# Side chain by side chain: a minibinder for a plant deaminase

The target is a CMP/dCMP-type deaminase domain-containing protein from land plants (Embryophyta).

Target sequence: MSATAFMELALDQAKFALDNLEVPVGCVIVEDGKVIASGSNRTNATRNATRHAEMEAIDILLQEWQSIGLDQTLVADKFAGCDLYVTCEPCIMCASALSILGIREVYFGCPNDKFGGCGSVMSLHESLSSDDLTGSQDTRSRGFKCTGGIMAEEAVALFRNFYEQGNPNAPKPHRPVRVDQQ

Starting binder sequence: PSIRQKFVEYFAIEILAFYNGYYDYGVDEEDLDYEDEELIQKALNAFVEALKKLGYTKEQAEEEFEKFLKSR

Predicted complex (target, then binder):
């Protein structure tokens, strides 16, 4: 499958999120040319700010691999053979998690100007120095190659639809979501 | 500021934006409510949950969030 084909599958997950009144972000994780996990944003359904599409897909794999007895070393080896396709630039939480887990490459659609950790507000996909995120003295967070702009206009369109409709499922309905160019 | 300080700051703001009722992609930090105790507790809980997945202890994560709040 091509990168565009995997991004189309991630966009299907983003559309599922949109249909369920979630932030329209979707992703797939690929190993050896095959999708082995997918995720869509579930922050509103769970009332948990951390349940981004990437974290949903990662947790599926961690549960699966733990259930068949893979230890931490083997889990890291598995992630090193995986690519992630996500419709929007990973936020700083997700970028940090992907770097610590050792993802091989990340492909994303539109940028995340407010919280993006793969170039927008921080570049956590790059190798980190002794001032790393985990506070580990001897551990340097591995970088991963990051490629944006894959079907970005389609990803932006989903965000535009989301912001225009407003979200009654938001944990605190404060004010209408404004419509912006992104 | 160190990479860790920037990460903690941006991440705490992202979480607070969500609980303030703004979606992750549509709010500025100047619009955030830092004094709503129920909101702050929800944000702290999510922050701690996420940082534990990144290798922090619960106590380390709580300390980082408290430092962030004091800086506001």
């Amino acid at each position: 499958m091509s990168a565009t084909a995997f991004m189309e599958l991630a966009l299907d997950q983003a559309k599922f999120a949109l249909d369920n009144l979630e932030v329209p972000v979707g992703c797939v994780i690929v190993e050896d040319g095959k999708v082995i996990a997918s995720g869509s944003n579930r922050t509103n359904a769970t009332r948990n700010a951390t349940r981004h599409a990437e974290m949903e897909a990662i947790d599926i794999l961690l549960q699966e691999w733990q259930s068949i007895g893979l230890d931490q070393t083997l889990v890291a080896d598995k992630f090193a053979g995986c690519d992630l396709y996500v419709t929007c630039e990973p936020c700083i939480m997700c970028a940090s998690a992907l770097s610590i887990l050792g993802i091989r490459e990340v492909y994303f659609g539109c940028p995340n100007d407010k919280f993006g950790g793969c170039g927008s507000v921080m570049s956590l996909h790059e190798s980190l120095s002794s001032d790393d995120l985990t506070g580990s003295q001897d551990t340097r967070s591995r970088g991963f190659k990051c490629t944006g702009g894959i079907m970005a206009e389609e990803a932006v369109a989903l965000f535009r639809n989301f912001y225009e409709q407003g979200n009654p499922n938001a944990p605190k309905p404060h004010r209408p979501v404004r419509v912006d160019q992104q | 500021p160190s990479i860790r300080q920037k990460f903690v700051e941006y991440f705490a703001i992202e979480i607070l934006a969500f609980y303030n009722g703004y979606y992750d992609y549509g709010v500025d930090e100047e619009d955030l409510d830092y004094e709503d105790e129920e909101l702050i507790q929800k944000a702290l809980n999510a922050f701690v949950e996420a940082l534990k997945k990144l290798g922090y202890t619960k106590e380390q994560a709580e300390e980082e969030f408290e430092k962030f709040l004091k800086s506001r």

All structures and binding effects here are inferred by computation, not measured.

## 1. What does Y25F do in a binder loop?

Predicted binding is essentially unchanged, so the starting design remains the running best. The binder's Y25 rests against target N112, while phenylalanine, which lacks the hydroxyl, finds no consistent partner. That contact appears to contribute little.

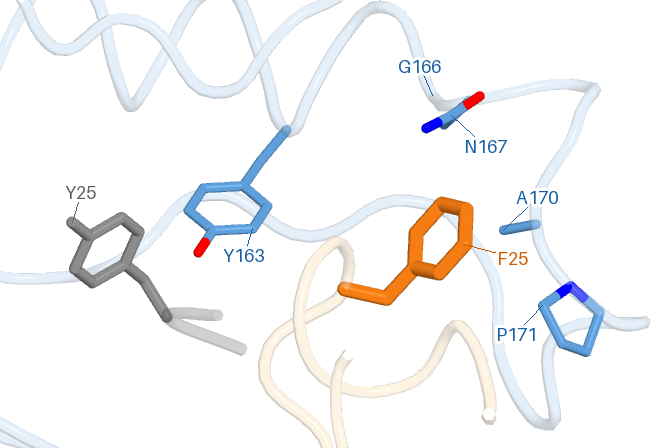
Y25F near target Y163, G166, N167, A170 and P171, with the old binder overlaid on the new pose (old side chain gray, new orange, target residues blue). In every panel, a dashed line is a polar contact in that particular model; the text follows the consensus of the predictions, so the two can differ.

## 2. How does L54W fare in helix 2?

Computed binding goes down, and leucine stays. The binder's L54 nestles against target S96, A97 and I100. Tryptophan keeps A97 and I100 but loses S96, and the binder shifts, separating its F11 from target I92 and its A50 from target M93. The double ring is probably too bulky for this spot.

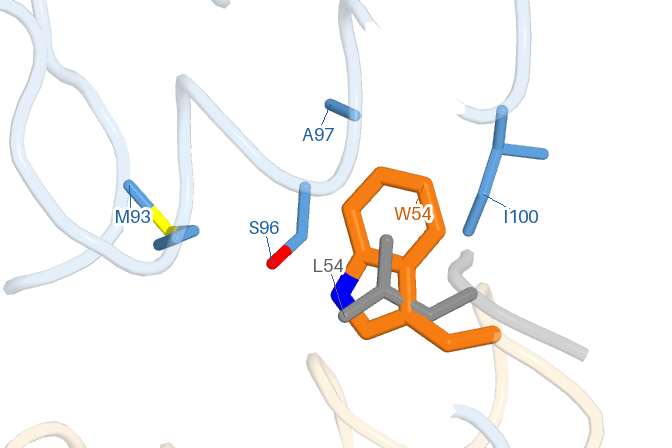
L54W beside target M93, S96, A97 and I100.

## 3. What happens with Y22W and E49D together?

Predicted binding stays about level, and neither mutation is kept. In the binder's loop, Y22 only grazes target R175, whereas tryptophan leans on target V23. On helix 2, the shorter aspartate gives up E49's hydrogen bond to target N48. The effects may both be small, or they may cancel.

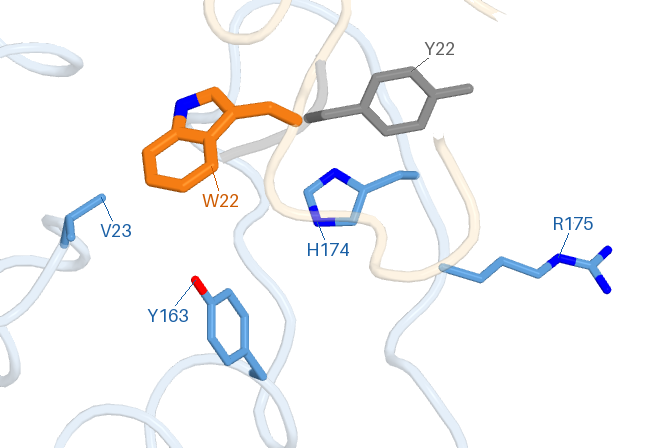
Y22W among target V23, Y163, H174 and R175.

## 4. What about E49Q with L54H?

This variant is a far poorer predicted binder and is set aside. It cannot be placed reliably on the target, so its contacts are unknown. Histidine is more polar than leucine and may suit target A97 and I100 badly, but the charge at binder position 49 disappears in the same step.

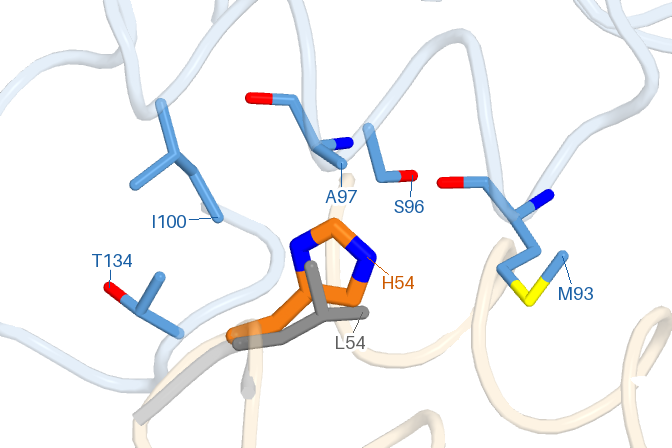
L54H overlaid on the earlier pose, with target M93, S96, A97, I100 and T134.

## 5. How does the binder respond to A46L?

Predicted binding is reduced, so alanine remains. The binder's A46 sits just within reach of target N48, A49 and T50. Leucine might crowd that loop, though the variant has no dependable modelled position in which to check this.

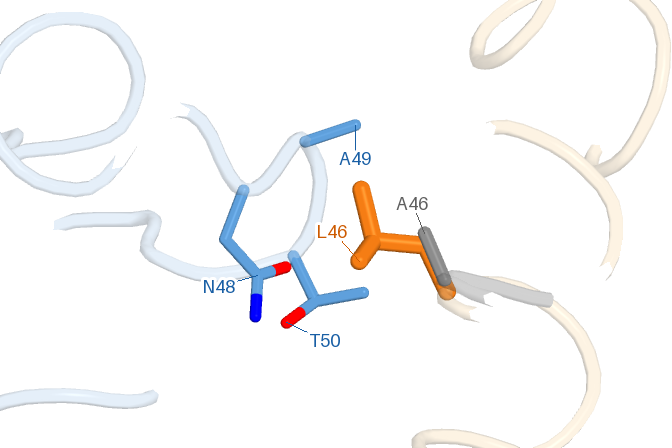
A46L superimposed on the earlier pose, next to target N48, A49 and T50.

## 6. What comes of pairing L39F with E49R?

Computed binding drops sharply, and both are discarded. In the running best, L39 touches target K172 and E49 hydrogen-bonds to target N48. The pair enlarges one side chain and reverses the other's charge. With the variant's placement uncertain, the contacts cannot say which matters more.

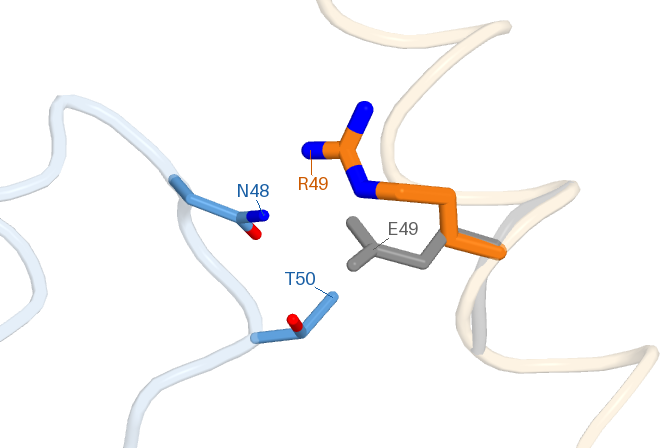
E49R laid over the earlier pose, near target N48 and T50.

## 7. What does K53R change?

Predicted binding is greatly improved, and this becomes the running best. The binder's K53 forms a salt bridge with target D59 while lying near the positive target R51. Arginine retains both relationships and also lies against target M55. Its longer reach and flat guanidinium group plausibly let it cover the methionine while holding the acid.

Elsewhere, binder I3, R4 and F7 gain contacts with target L133, T134 and L124, respectively. Others lapse, including binder L54's with target A97, so the benefit may not be purely local.

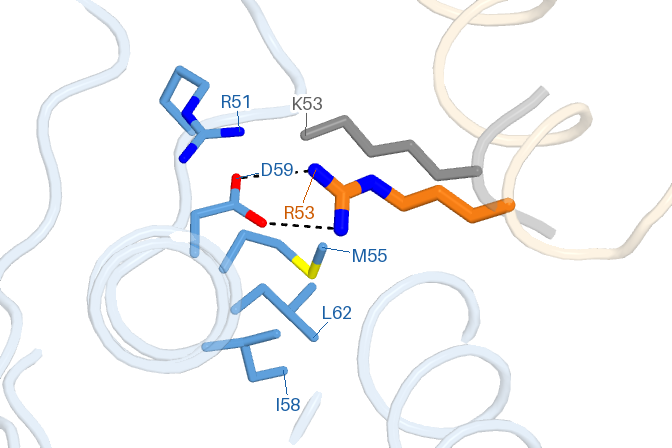
K53R with target R51, M55, I58, D59 and L62.

## 8. Where do F7Y and Y10D lead?

The result is expected to be a much weaker binder than the K53R design, which stays in place. The binder's F7 and Y10 together cover a greasy patch made of target I92, V121, M122, L124 and L133. No trustworthy pose emerges for the variant. Burying a new hydroxyl or a carboxylate there is likely costly, but neither mutation is tested alone.

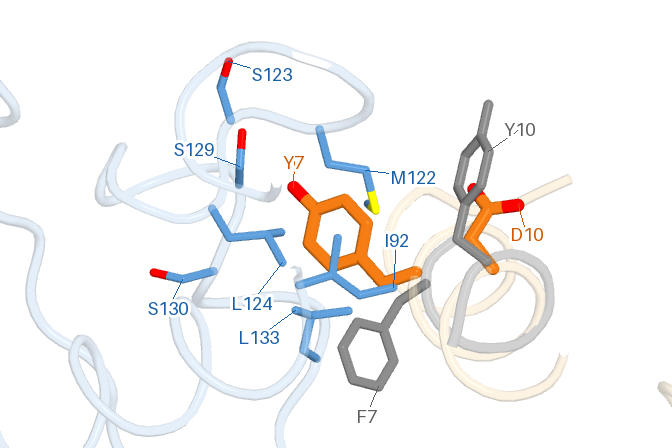
F7Y and Y10D overlaid on the earlier pose, with target I92, M122, S123, L124, S129, S130 and L133.

## 9. What is the effect of F11I in helix 1?

Computed binding holds roughly steady, and the running best keeps F11. Isoleucine meets the same target residues as phenylalanine, I92 and M93. This suggests that hydrophobic bulk is enough here, with or without an aromatic ring.

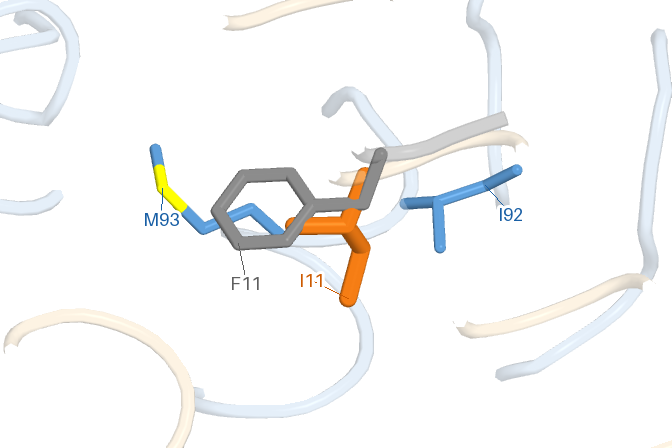
F11I against target I92 and M93.

## 10. How do F7I and R53P play out?

They make a poorer predicted binder and are dropped. Isoleucine at binder position 7 still reaches target M122 and L124 but loses I92 and L133. Proline gives up the salt bridge to target D59 and the contact with M55, and may also distort helix 2. The binder shifts, and either mutation could be responsible.

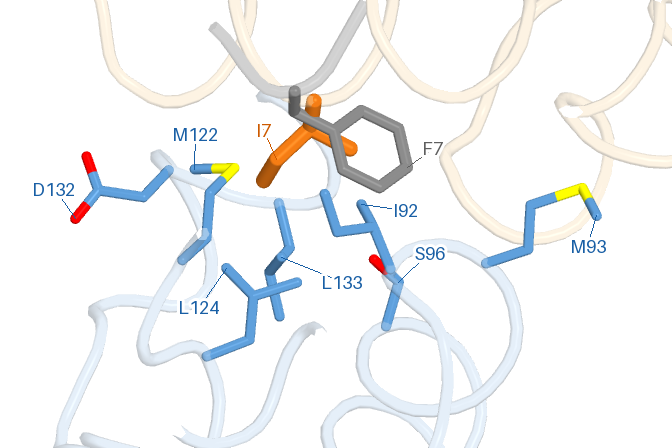
F7I amid target I92, M93, S96, M122, L124, D132 and L133.

## 11. What follows from L54S?

Predicted binding is greatly reduced, so L54 is retained. Serine hydrogen-bonds to target S96, but leucine's contact with target I100 and its backbone hydrogen bond to target G135 both vanish. A small polar side chain apparently cannot replace the nonpolar bulk, even when it finds a partner.

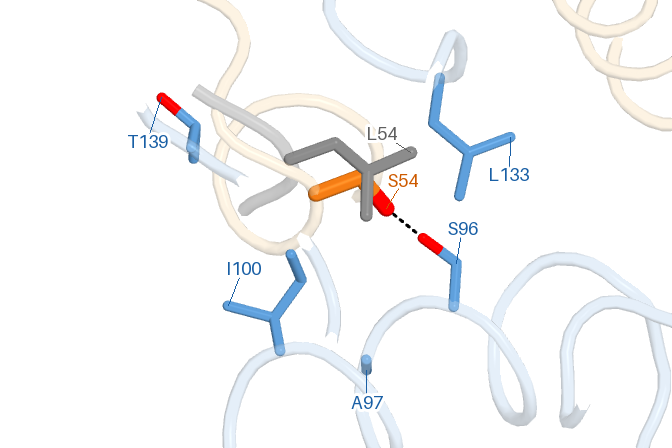
L54S near target S96, A97, I100, L133 and T139.

## 12. What do K6R and D24P do as a pair?

Computed binding goes up, and both join K53R in the running best. Arginine at binder position 6 preserves the contact with target M122 and adds a hydrogen bond to the backbone of V121. In the binder's loop, D24 touches target Y163, whereas proline settles against target V23, F159 and F162.

Proline's nonpolar ring seems well matched to those neighbors and may stiffen the loop. Because the mutations arrive together, neither can claim the gain.

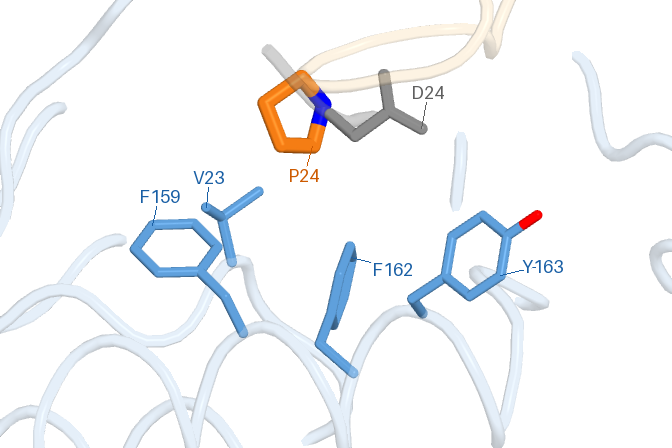
D24P beside target V23, F159, F162 and Y163.

## 13. How does Y56L compare?

It is expected to be a weaker binder, and tyrosine stays. The binder's Y56 lies along target L133, T134 and G135 and hydrogen-bonds to the L133 backbone. Leucine, shorter and without a hydroxyl, keeps only T134. Binder L54 also loses its backbone bond to target G135, suggesting that tyrosine helps secure this target loop.

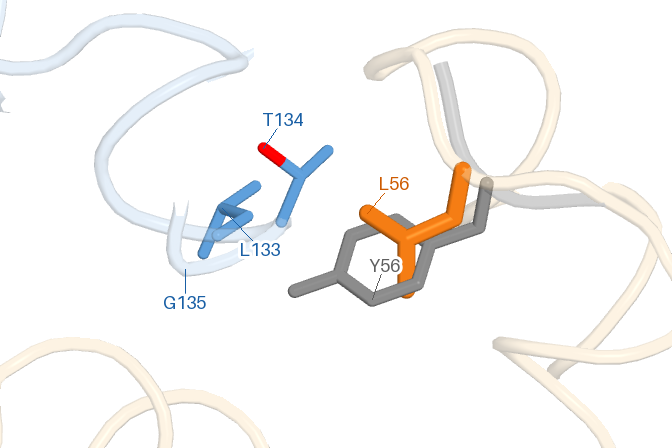
Y56L alongside target L133, T134 and G135.

## 14. What if F7L accompanies L54F?

Predicted binding is reduced, and the pair is left behind. Leucine at binder position 7 loses target I92 and M93. Phenylalanine at 54 spreads onto target A97, L133 and T134, but the backbone bond to G135 goes. The smaller residue may leave a gap, or the larger one may displace the target loop; this step cannot separate the two.

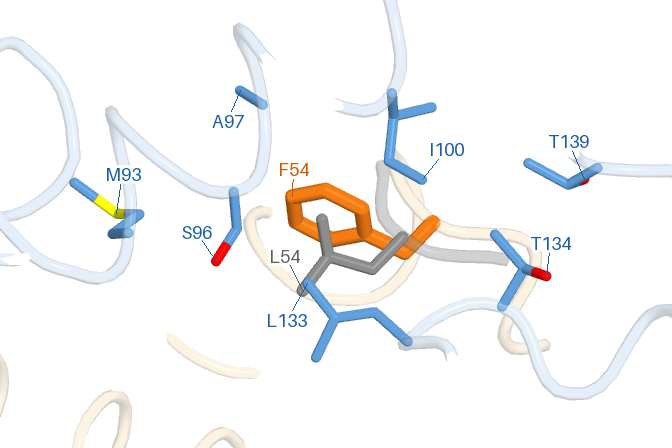
L54F among target M93, S96, A97, I100, L133, T134 and T139.

## 15. What results from E14L plus L54K?

Computed binding falls steeply, leaving the running best as it is. The binder's E14 sits against target C91 and F115, and its L54 against target S96 and I100. The variant's position is unresolved. A charge beside I100 would plausibly be unfavorable, though removing the glutamate may hurt too.

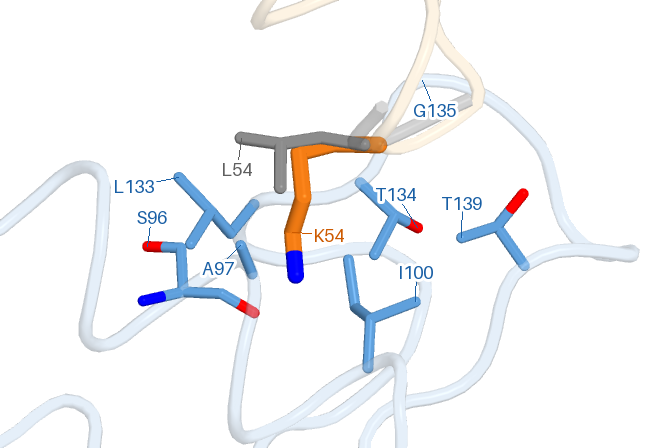
L54K superimposed on the earlier pose, with target S96, A97, I100, L133, T134, G135 and T139.

## 16. How do E14K and Y19F affect the design?

The variant is a much poorer predicted binder, and neither mutation is adopted. Lysine reverses the charge next to target C91 and F115. Phenylalanine removes the hydroxyl of binder Y19, a residue that hydrogen-bonds to the target backbone at R47 and A49. Either could be costly, but there is no reliable pose to show which.

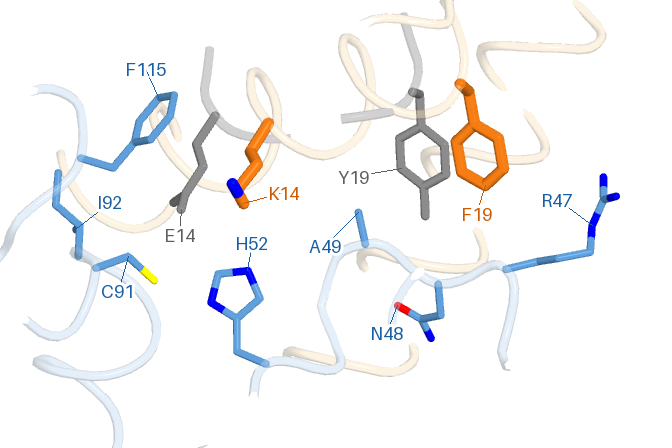
E14K and Y19F with target R47, N48, A49, H52, C91, I92 and F115.

## The best design and what this target wants

The best of the series comes from step 12. It carries K6R, D24P and K53R and is a far better predicted binder than the start.

Final sequence: PSIRQRFVEYFAIEILAFYNGYYPYGVDEEDLDYEDEELIQKALNAFVEALKRLGYTKEQAEEEFEKFLKSR

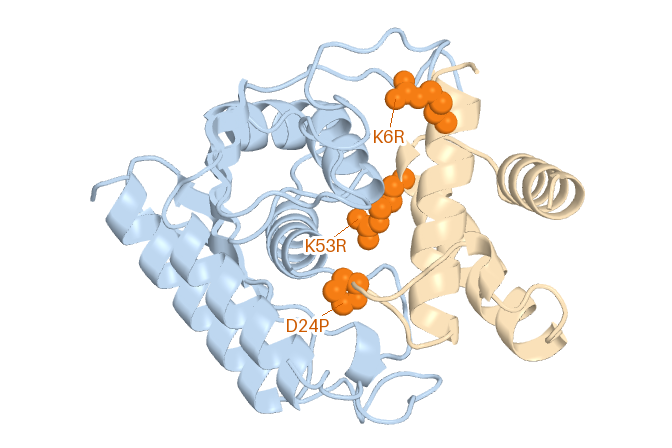
The whole final complex, with the target pale blue, the binder pale orange and side chains that differ from the start as orange spheres.

The predictions favor a hydrophobic face on helix 1, with binder F7, Y10 and F11 covering the target surface around I92, M93 and M122. Isoleucine serves about equally well at 11. Every replacement of F7 fares worse, although always alongside another mutation. Farther along, binder E14, F18 and Y19 extend the interface, with Y19 bonding to the target backbone.

On helix 2, the clearest preferences are arginine at 53, spanning target M55 and D59, and a medium-sized nonpolar leucine at 54. Small alanine is preferred to leucine at 46. In the binder's loops, the predictions favor tyrosine at 56 and proline at 24, the latter tested only together with R6.

They argue against bulky or polar replacements for binder L54. With less certainty, since the evidence comes from paired mutations, they also discourage adding polarity at 7 and 10, replacing E14, and putting proline at 53.